Side-chain swaps in a nanobody against a DUF1652 protein

The target is a DUF1652 domain-containing protein from the Pseudomonas syringae group.

Target sequence: MYSKPDLQRVLETAFLPSRCECVIAGETFSVKLFNPESGDIELYVTGMPLSDLASSRSIAHLVLSLREQRDLMAKMELSMRRLA

Starting nanobody, numbered sequentially along the chain: QVQLVESGGGSVQAGGSLRLSCAASGKTDGITFMGWFRQAPGKEREGVAALYTGSGDTYYADSVKGRFTVSLDNAKNTVYLQMNSLKPEDTALYYCAASATTRRRSGGEGRSYYWGQGTQVTVSA

A model of the two together, with the target as the first chain:
Amino acid sequence: MYSKPDLQRVLETAFLPSRCECVIAGETFSVKLFNPESGDIELYVTGMPLSDLASSRSIAHLVLSLREQRDLMAKMELSMRRLA
Amino acid sequence: QVQLVESGGGSVQAGGSLRLSCAASGKTDGITFMGWFRQAPGKEREGVAALYTGSGDTYYADSVKGRFTVSLDNAKNTVYLQMNSLKPEDTALYYCAASATTRRRSGGEGRSYYWGQGTQVTVSA
């Protein structure tokens, strides 16, 4: 099993060139993805259970989920702009 | 930065009602869009209902029109989802999401996107 810093680093490198900052607080963690050039926050999620960081497999699932969330929000917002 | 916290989920019988809340905190002055998404087991996450915070323009997925109402309390930076006439197919993890206009260090406008961790809604037949 990876140590907590090792697993955190794996998650934080999974989104390059986007920067990923992961902060663990008690029994939960947060993830912030941002564009390092513009500083735009592409995704910020808080309150996720630490079990998502328990293994390489759980981190792989988390990465896919976070990518989906990032894409869906932008797609939804664009759809609303076209309808208005 | 903005933090989103959902509440109000739970279990109800079909035909029942629930009201979800999503409180935004932090640097909320740039928020222009808030909404609700859901993900049922084995399905992709889908948009449910949303609004533009300035104009009040709203969006509803076809599957929830007439049953769900999204609304905003600007004073509390809280968006609500009133869910009526609930069906078993509404069972899902419901997520609050927001987008905000931000000022880039290089100048100009950027957009930032925020999600909560979700609140479970379960509708029994």

Every structure and outcome here is a computed prediction, and none comes from measurement.

1. The first mutant carries S99A in the binder's CDR3, where the serine hydrogen-bonds to E77 on a target helix. The modelled interface improves, and this mutant becomes the current lead. The alanine only grazes target M73 and E77, while binder Q1 gains a hydrogen bond to target Y44 and binder W115 loses one to target Q69. These contacts do not readily explain the gain.

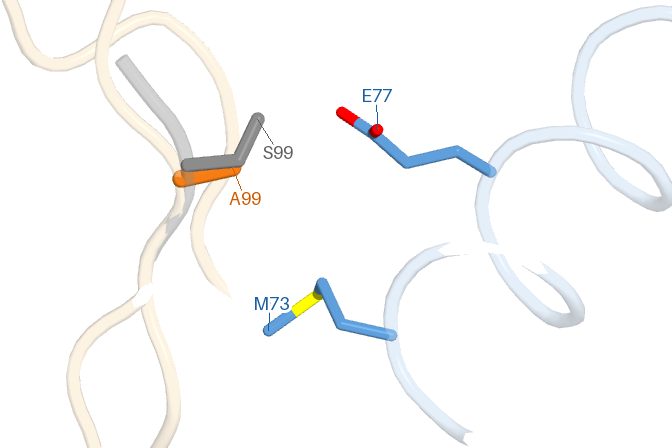
S99A near target M73 and E77, with the old side chain gray, the new one orange and target residues blue. The close-ups each come from a single predicted structure, whose polar contacts are dashed; the discussion ignores those that don't recur across predictions.

2. A97I/R111S changes two CDR3 residues: A97 brushes target M73, and R111 forms a salt bridge with target E77. The pair is predicted to stabilize the complex and is carried forward. I97 packs against M73, and S111 hydrogen-bonds to E77. Better hydrophobic filling may outweigh the lost salt bridge, although neither swap is tested alone.

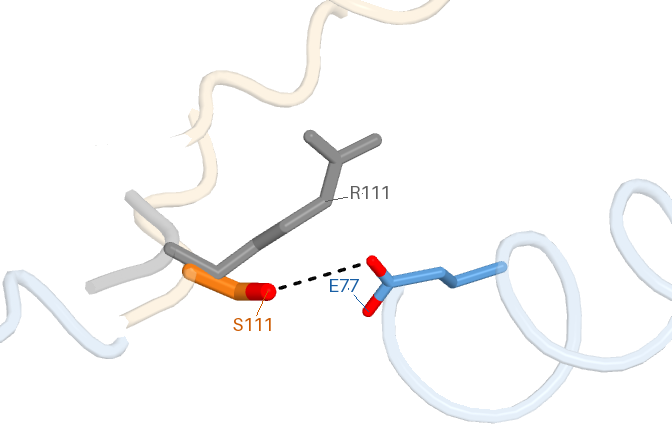
R111S beside target E77.

3. In R105G/Y113F, both in CDR3, the original arginine lightly touches target P36 and E37. The tyrosine pairs its backbone with target I41 and Y44, packs against target E42, M73, A74 and E77, and hydrogen-bonds to E77. The modelled interaction gets much weaker. F113 keeps the backbone pairing but loses A74 and the E77 bond, while G105 grazes target S38. The missing hydroxyl, a floppier loop, or both could be responsible.

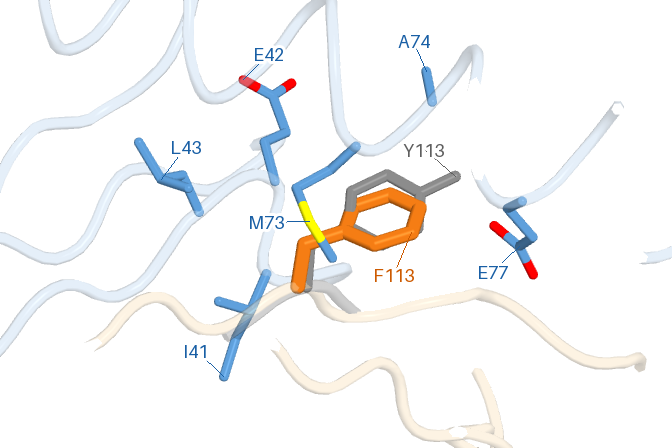
Y113F among target E42, M73, A74 and E77.

4. F33M/Y113S replaces that same tyrosine along with F33 in CDR1, which rests against target M73, M76, E77 and M80. This mutant is expected to be a weaker binder than the current lead. M33 packs only against M80, and S113 only against M73, though it still bonds to the target backbone. Removing both rings probably leaves the helix less well covered.

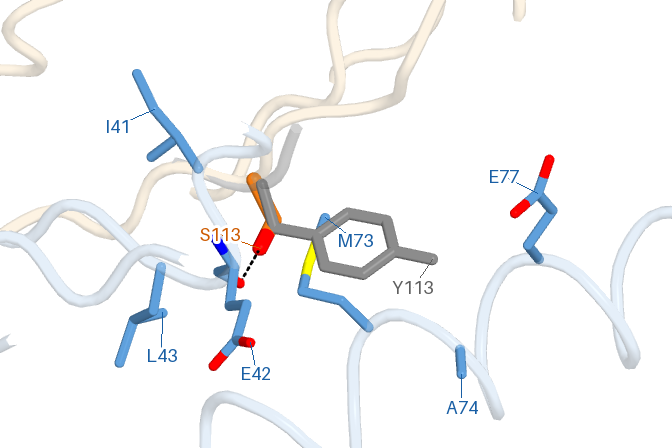
Y113S with target I41, E42, M73 and E77.

5. S111G removes the binder side chain that hydrogen-bonds to target E77. The modelled interface deteriorates sharply. No reliable binding arrangement emerges, so new contacts cannot be assigned. Glycine gives up that bond and may also make CDR3 too flexible.

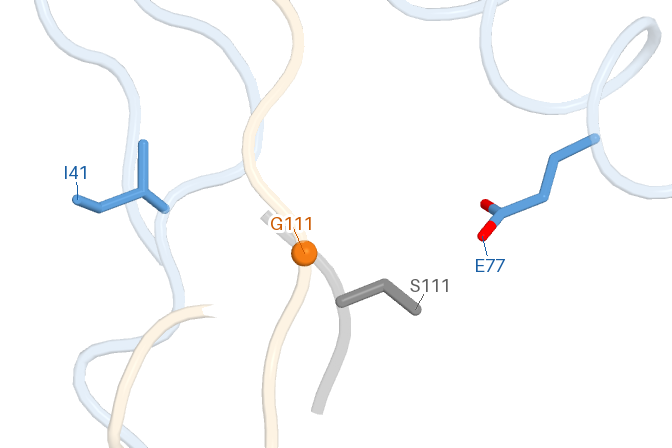
S111G near target I41 and E77.

6. Y59H alters a CDR2 tyrosine lying against target M76 and L83. The swap is predicted to destabilize the complex. Histidine keeps L83 and exchanges M76 for target M80. A smaller, more polar ring is plausibly a poorer partner for this greasy stretch of helix.

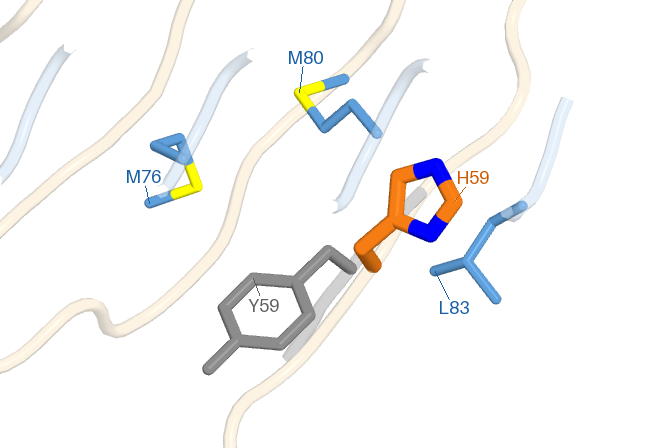
Y59H beside target M76, M80 and L83.

7. A50S/Y114D changes a CDR2 alanine that contacts target M76 and M80, and a CDR3 tyrosine that contacts target I41 and Y44. The mutant is expected to be a far weaker binder, and its position on the target is uncertain. Both swaps put more polar groups at hydrophobic contacts, so either could be costly.

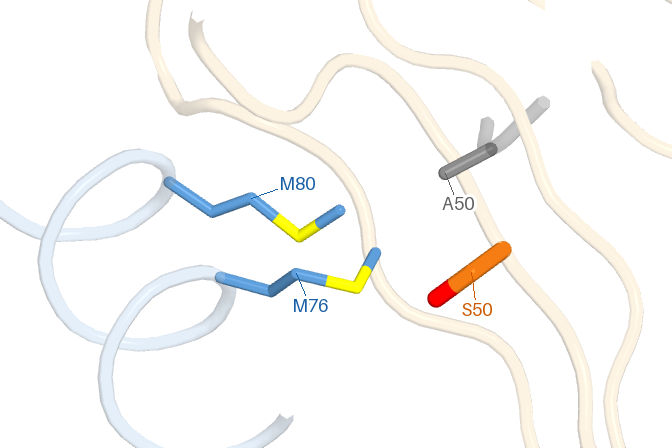
A50S next to target M76 and M80.

8. T58V/Y113E combines a swap in CDR2, where T58 skims target L83, with one at the tyrosine bonded to target E77. The modelled interaction becomes far weaker, with no dependable pose. A glutamate near target E42 and E77 would probably be repelled, but the valine's share is unknown.

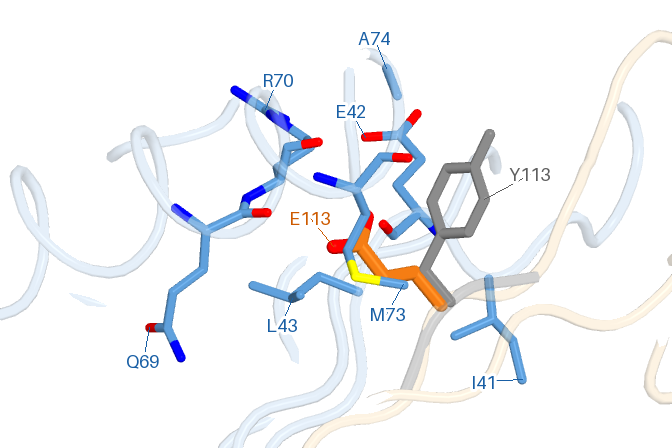
Y113E laid onto the earlier design's pose, near target E42, R70 and M73.

9. S112W replaces a CDR3 serine that touches target I41 and hydrogen-bonds to its backbone. This is predicted to destabilize the complex severely. The binder cannot be placed with confidence, perhaps because the bulky indole does not fit where the two chains run close together.

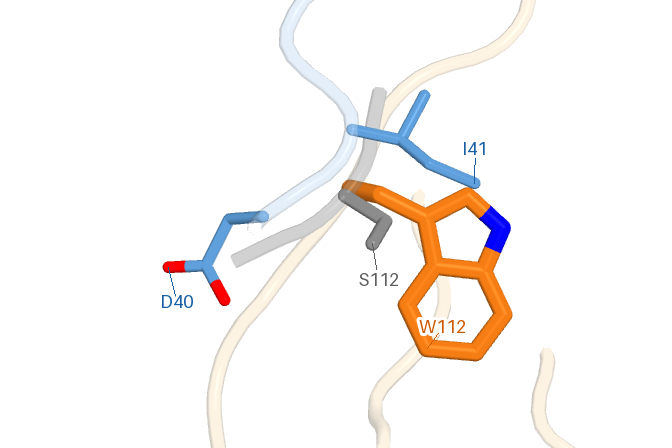
S112W beside target D40 and I41.

10. I97L exchanges the binder isoleucine packed against target M73 for its isomer. The modelled interface deteriorates greatly, leaving no trustworthy pose. Size and hydrophobicity hardly change, so shape is the likely cause: isoleucine branches closer to the backbone than leucine does.

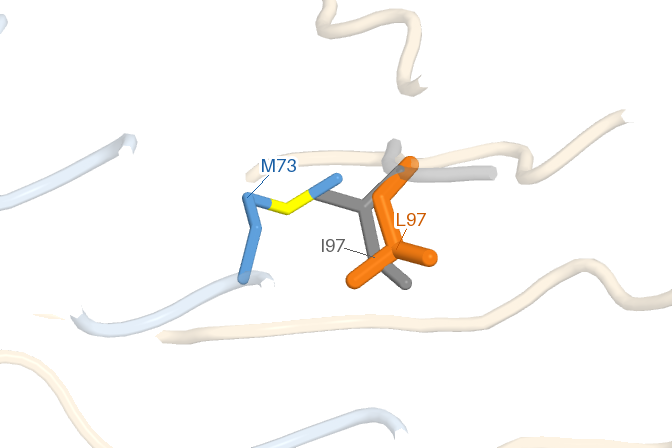
I97L next to target M73.

11. Y113H puts histidine in place of the binder tyrosine that contacts target E42, M73, A74 and E77. The modelled interaction is essentially unchanged, and the current lead keeps its tyrosine. Histidine loses the packing with E42 and A74 but preserves the backbone pairing and the E77 hydrogen bond. A ring with a hydrogen-bond donor seems sufficient in this background.

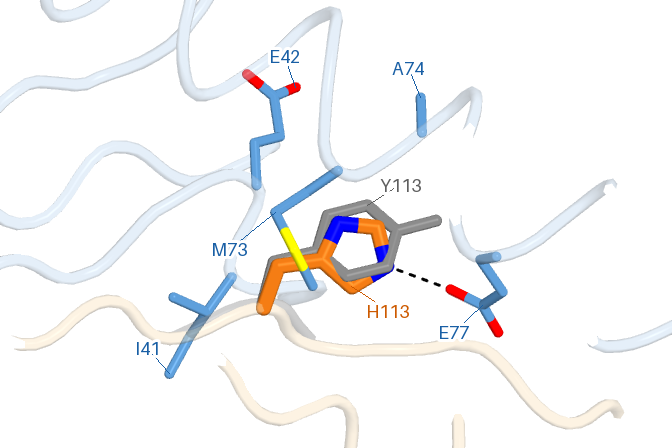
Y113H among target E42, M73, A74 and E77.

12. Y59F/Y113T replaces two binder tyrosines, the first touching target M76 and L83, the second lying between target E42 and the helix. A much weaker binder is expected, and no convincing pose is found. Threonine is probably too short to replace the ring at 113, though losing the hydroxyl at 59 may also matter.

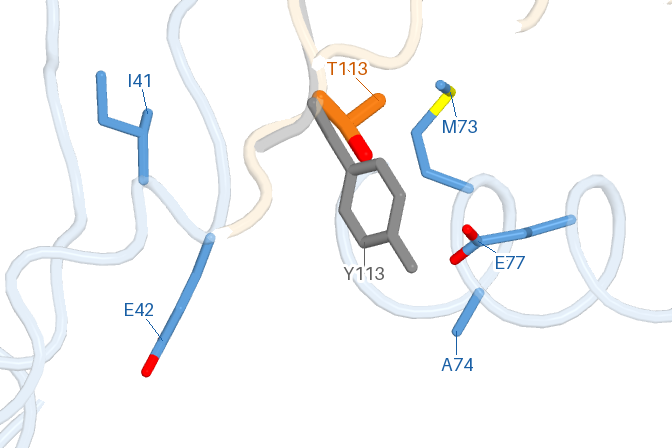
Y113T laid onto the earlier design's pose, near target E42, M73 and E77.

13. F33Y adds a hydroxyl to the CDR1 ring that contacts target M73, M76, E77 and M80. The modelled interaction gets stronger, making this mutant the current lead. Y33 still packs against M76 and M80 and now hydrogen-bonds to E77, while binder S111 loses its bond to that glutamate. Tyrosine appears to suit a surface where a carboxylate sits among methionines.

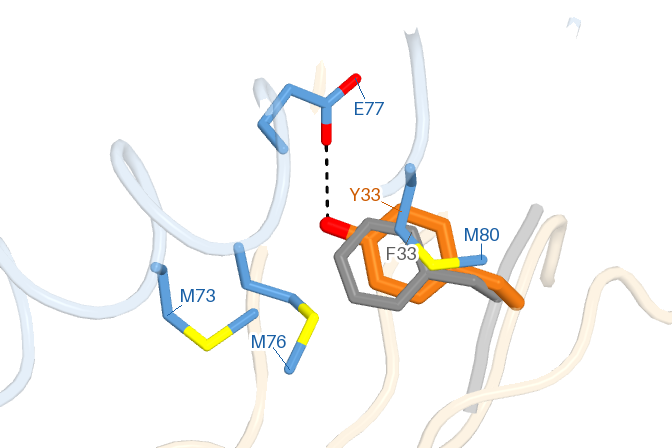
F33Y facing target M73, M76, E77 and M80.

14. R104Y changes a CDR3 arginine that touches S38 and forms a salt bridge with D40, both in a target loop. The swap is predicted to destabilize the complex greatly. Tyrosine hydrogen-bonds to D40 and to the S38 backbone, but these neutral bonds apparently cannot replace the charge pair.

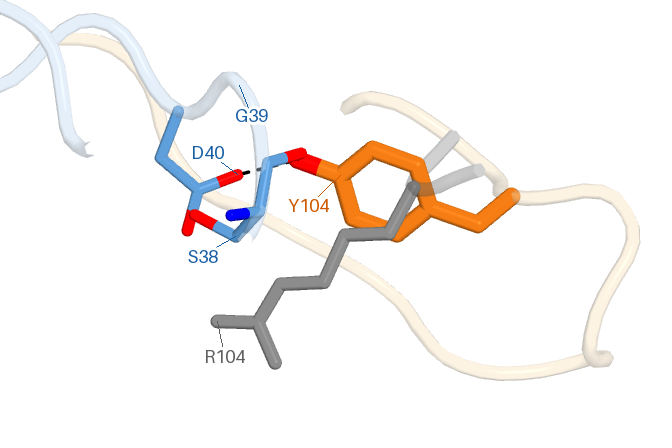
R104Y beside target S38, G39 and D40.

15. Y113N replaces the binder ring that now packs against target E42 and M73 and bonds to target E77. The modelled interface deteriorates. Asparagine keeps the backbone pairing and M73 but bonds to the E42 backbone instead of E77. Binder S112 also loses its hydrogen bond to target I41, and binder Y114 its packing there, which suggests that the swap unsettles its neighbors.

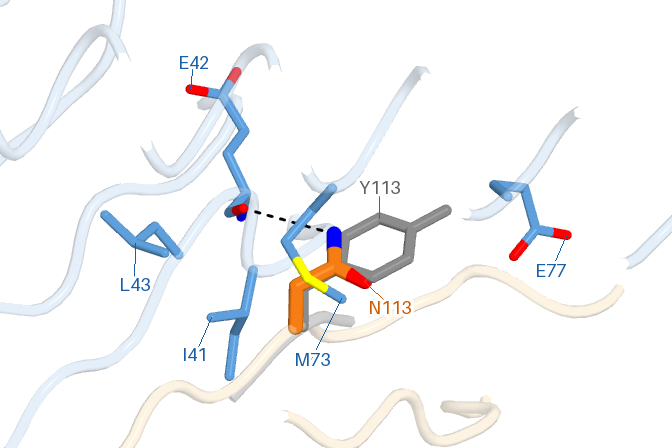
Y113N with target I41, E42, M73 and E77.

16. Y113H is tried again, now alongside binder Y33, with the old tyrosine contacting target E42, M73 and E77. This time the mutant is expected to be a weaker binder. Histidine holds the E77 bond but loses E42, and binder Q117 loses contact with target G47. The contacts do not clearly explain the difference from mutant 11, but tolerance of a swap evidently can depend on the rest of the binder.

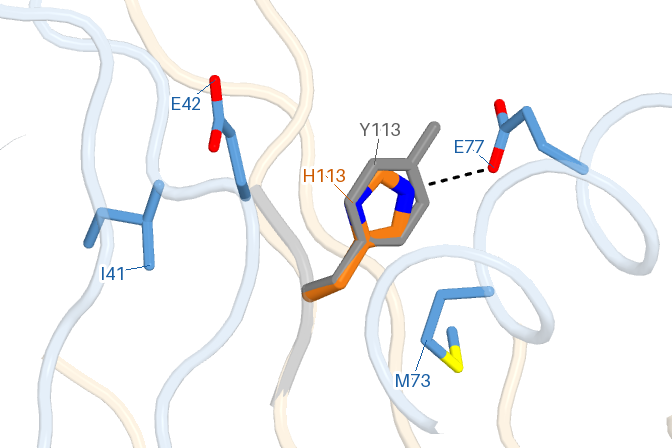
Y113H near target I41, E42, M73 and E77.

17. D57L/S111R changes a CDR2 aspartate packed against target L83 and a CDR3 serine that now only brushes target D40 and I41. The modelled interface improves, and both swaps join the current lead. The restored R111 forms a salt bridge with target E77, whereas L57 just grazes target L83 and A84. The charge pair is a plausible contributor, but so is removing an acid from beside a leucine.

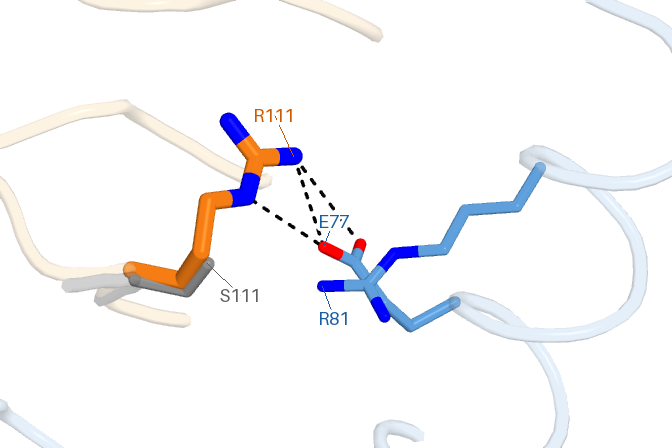
S111R near target E77 and R81.

18. G110Y/R111Y replaces a CDR3 glycine that skims target D40 and the arginine paired with target E77. The modelled interaction gets much weaker, and neither swap is kept. Y110 lies against target G39, D40 and I41, and Y111 against D40. The salt bridge and the hydrogen bond from binder S112 to I41 disappear, and the added packing apparently cannot compensate.

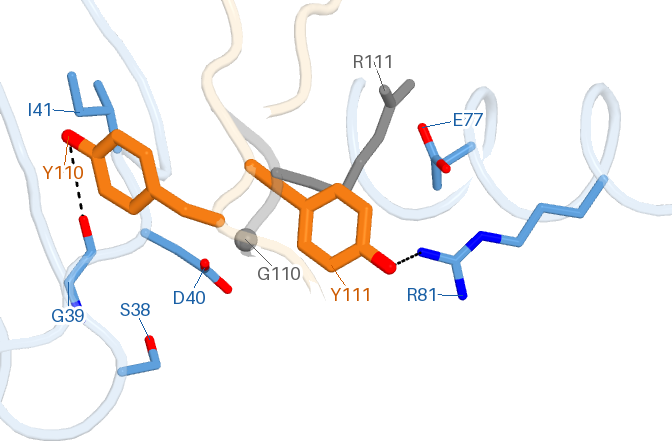
G110Y/R111Y with target G39, D40, I41 and E77.

The best design overall is mutant 17, which is expected to be a much stronger binder than the starting nanobody. It carries F33Y/D57L/A97I/S99A, with position 111 back at its original arginine.

Final sequence: QVQLVESGGGSVQAGGSLRLSCAASGKTDGITYMGWFRQAPGKEREGVAALYTGSGLTYYADSVKGRFTVSLDNAKNTVYLQMNSLKPEDTALYYCIAAATTRRRSGGEGRSYYWGQGTQVTVSA

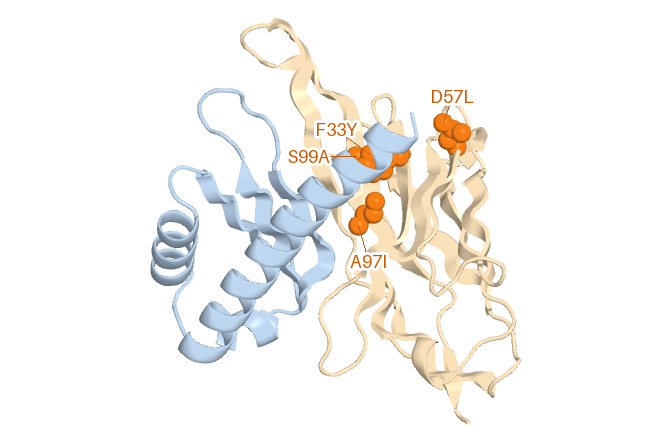
The final complex, with the target pale blue, the binder pale orange and side chains that differ from the start as orange spheres.

The predictions favor a binder that covers the target's helical L72, M73, M76 and M80 with hydrophobic and aromatic side chains. Binder Y33, A50, Y59 and I97 do this, together with the unvaried framework residues F37 and W115. They also favor backbone pairing of binder Y113 and W115 with the target around I41 and Y44, supported by a small serine at 112 and probably the ring at 114. Target acids are best given partners: binder R104 for D40, and binder Y33, R111 and Y113 for E77.

On the binder, the predictions argue against leucine at 97, histidine at 59, glycine at 111, bulk at 112 and losing the charge at 104. At 113 they favor a ring that can donate a hydrogen bond, with tyrosine more dependable than histidine.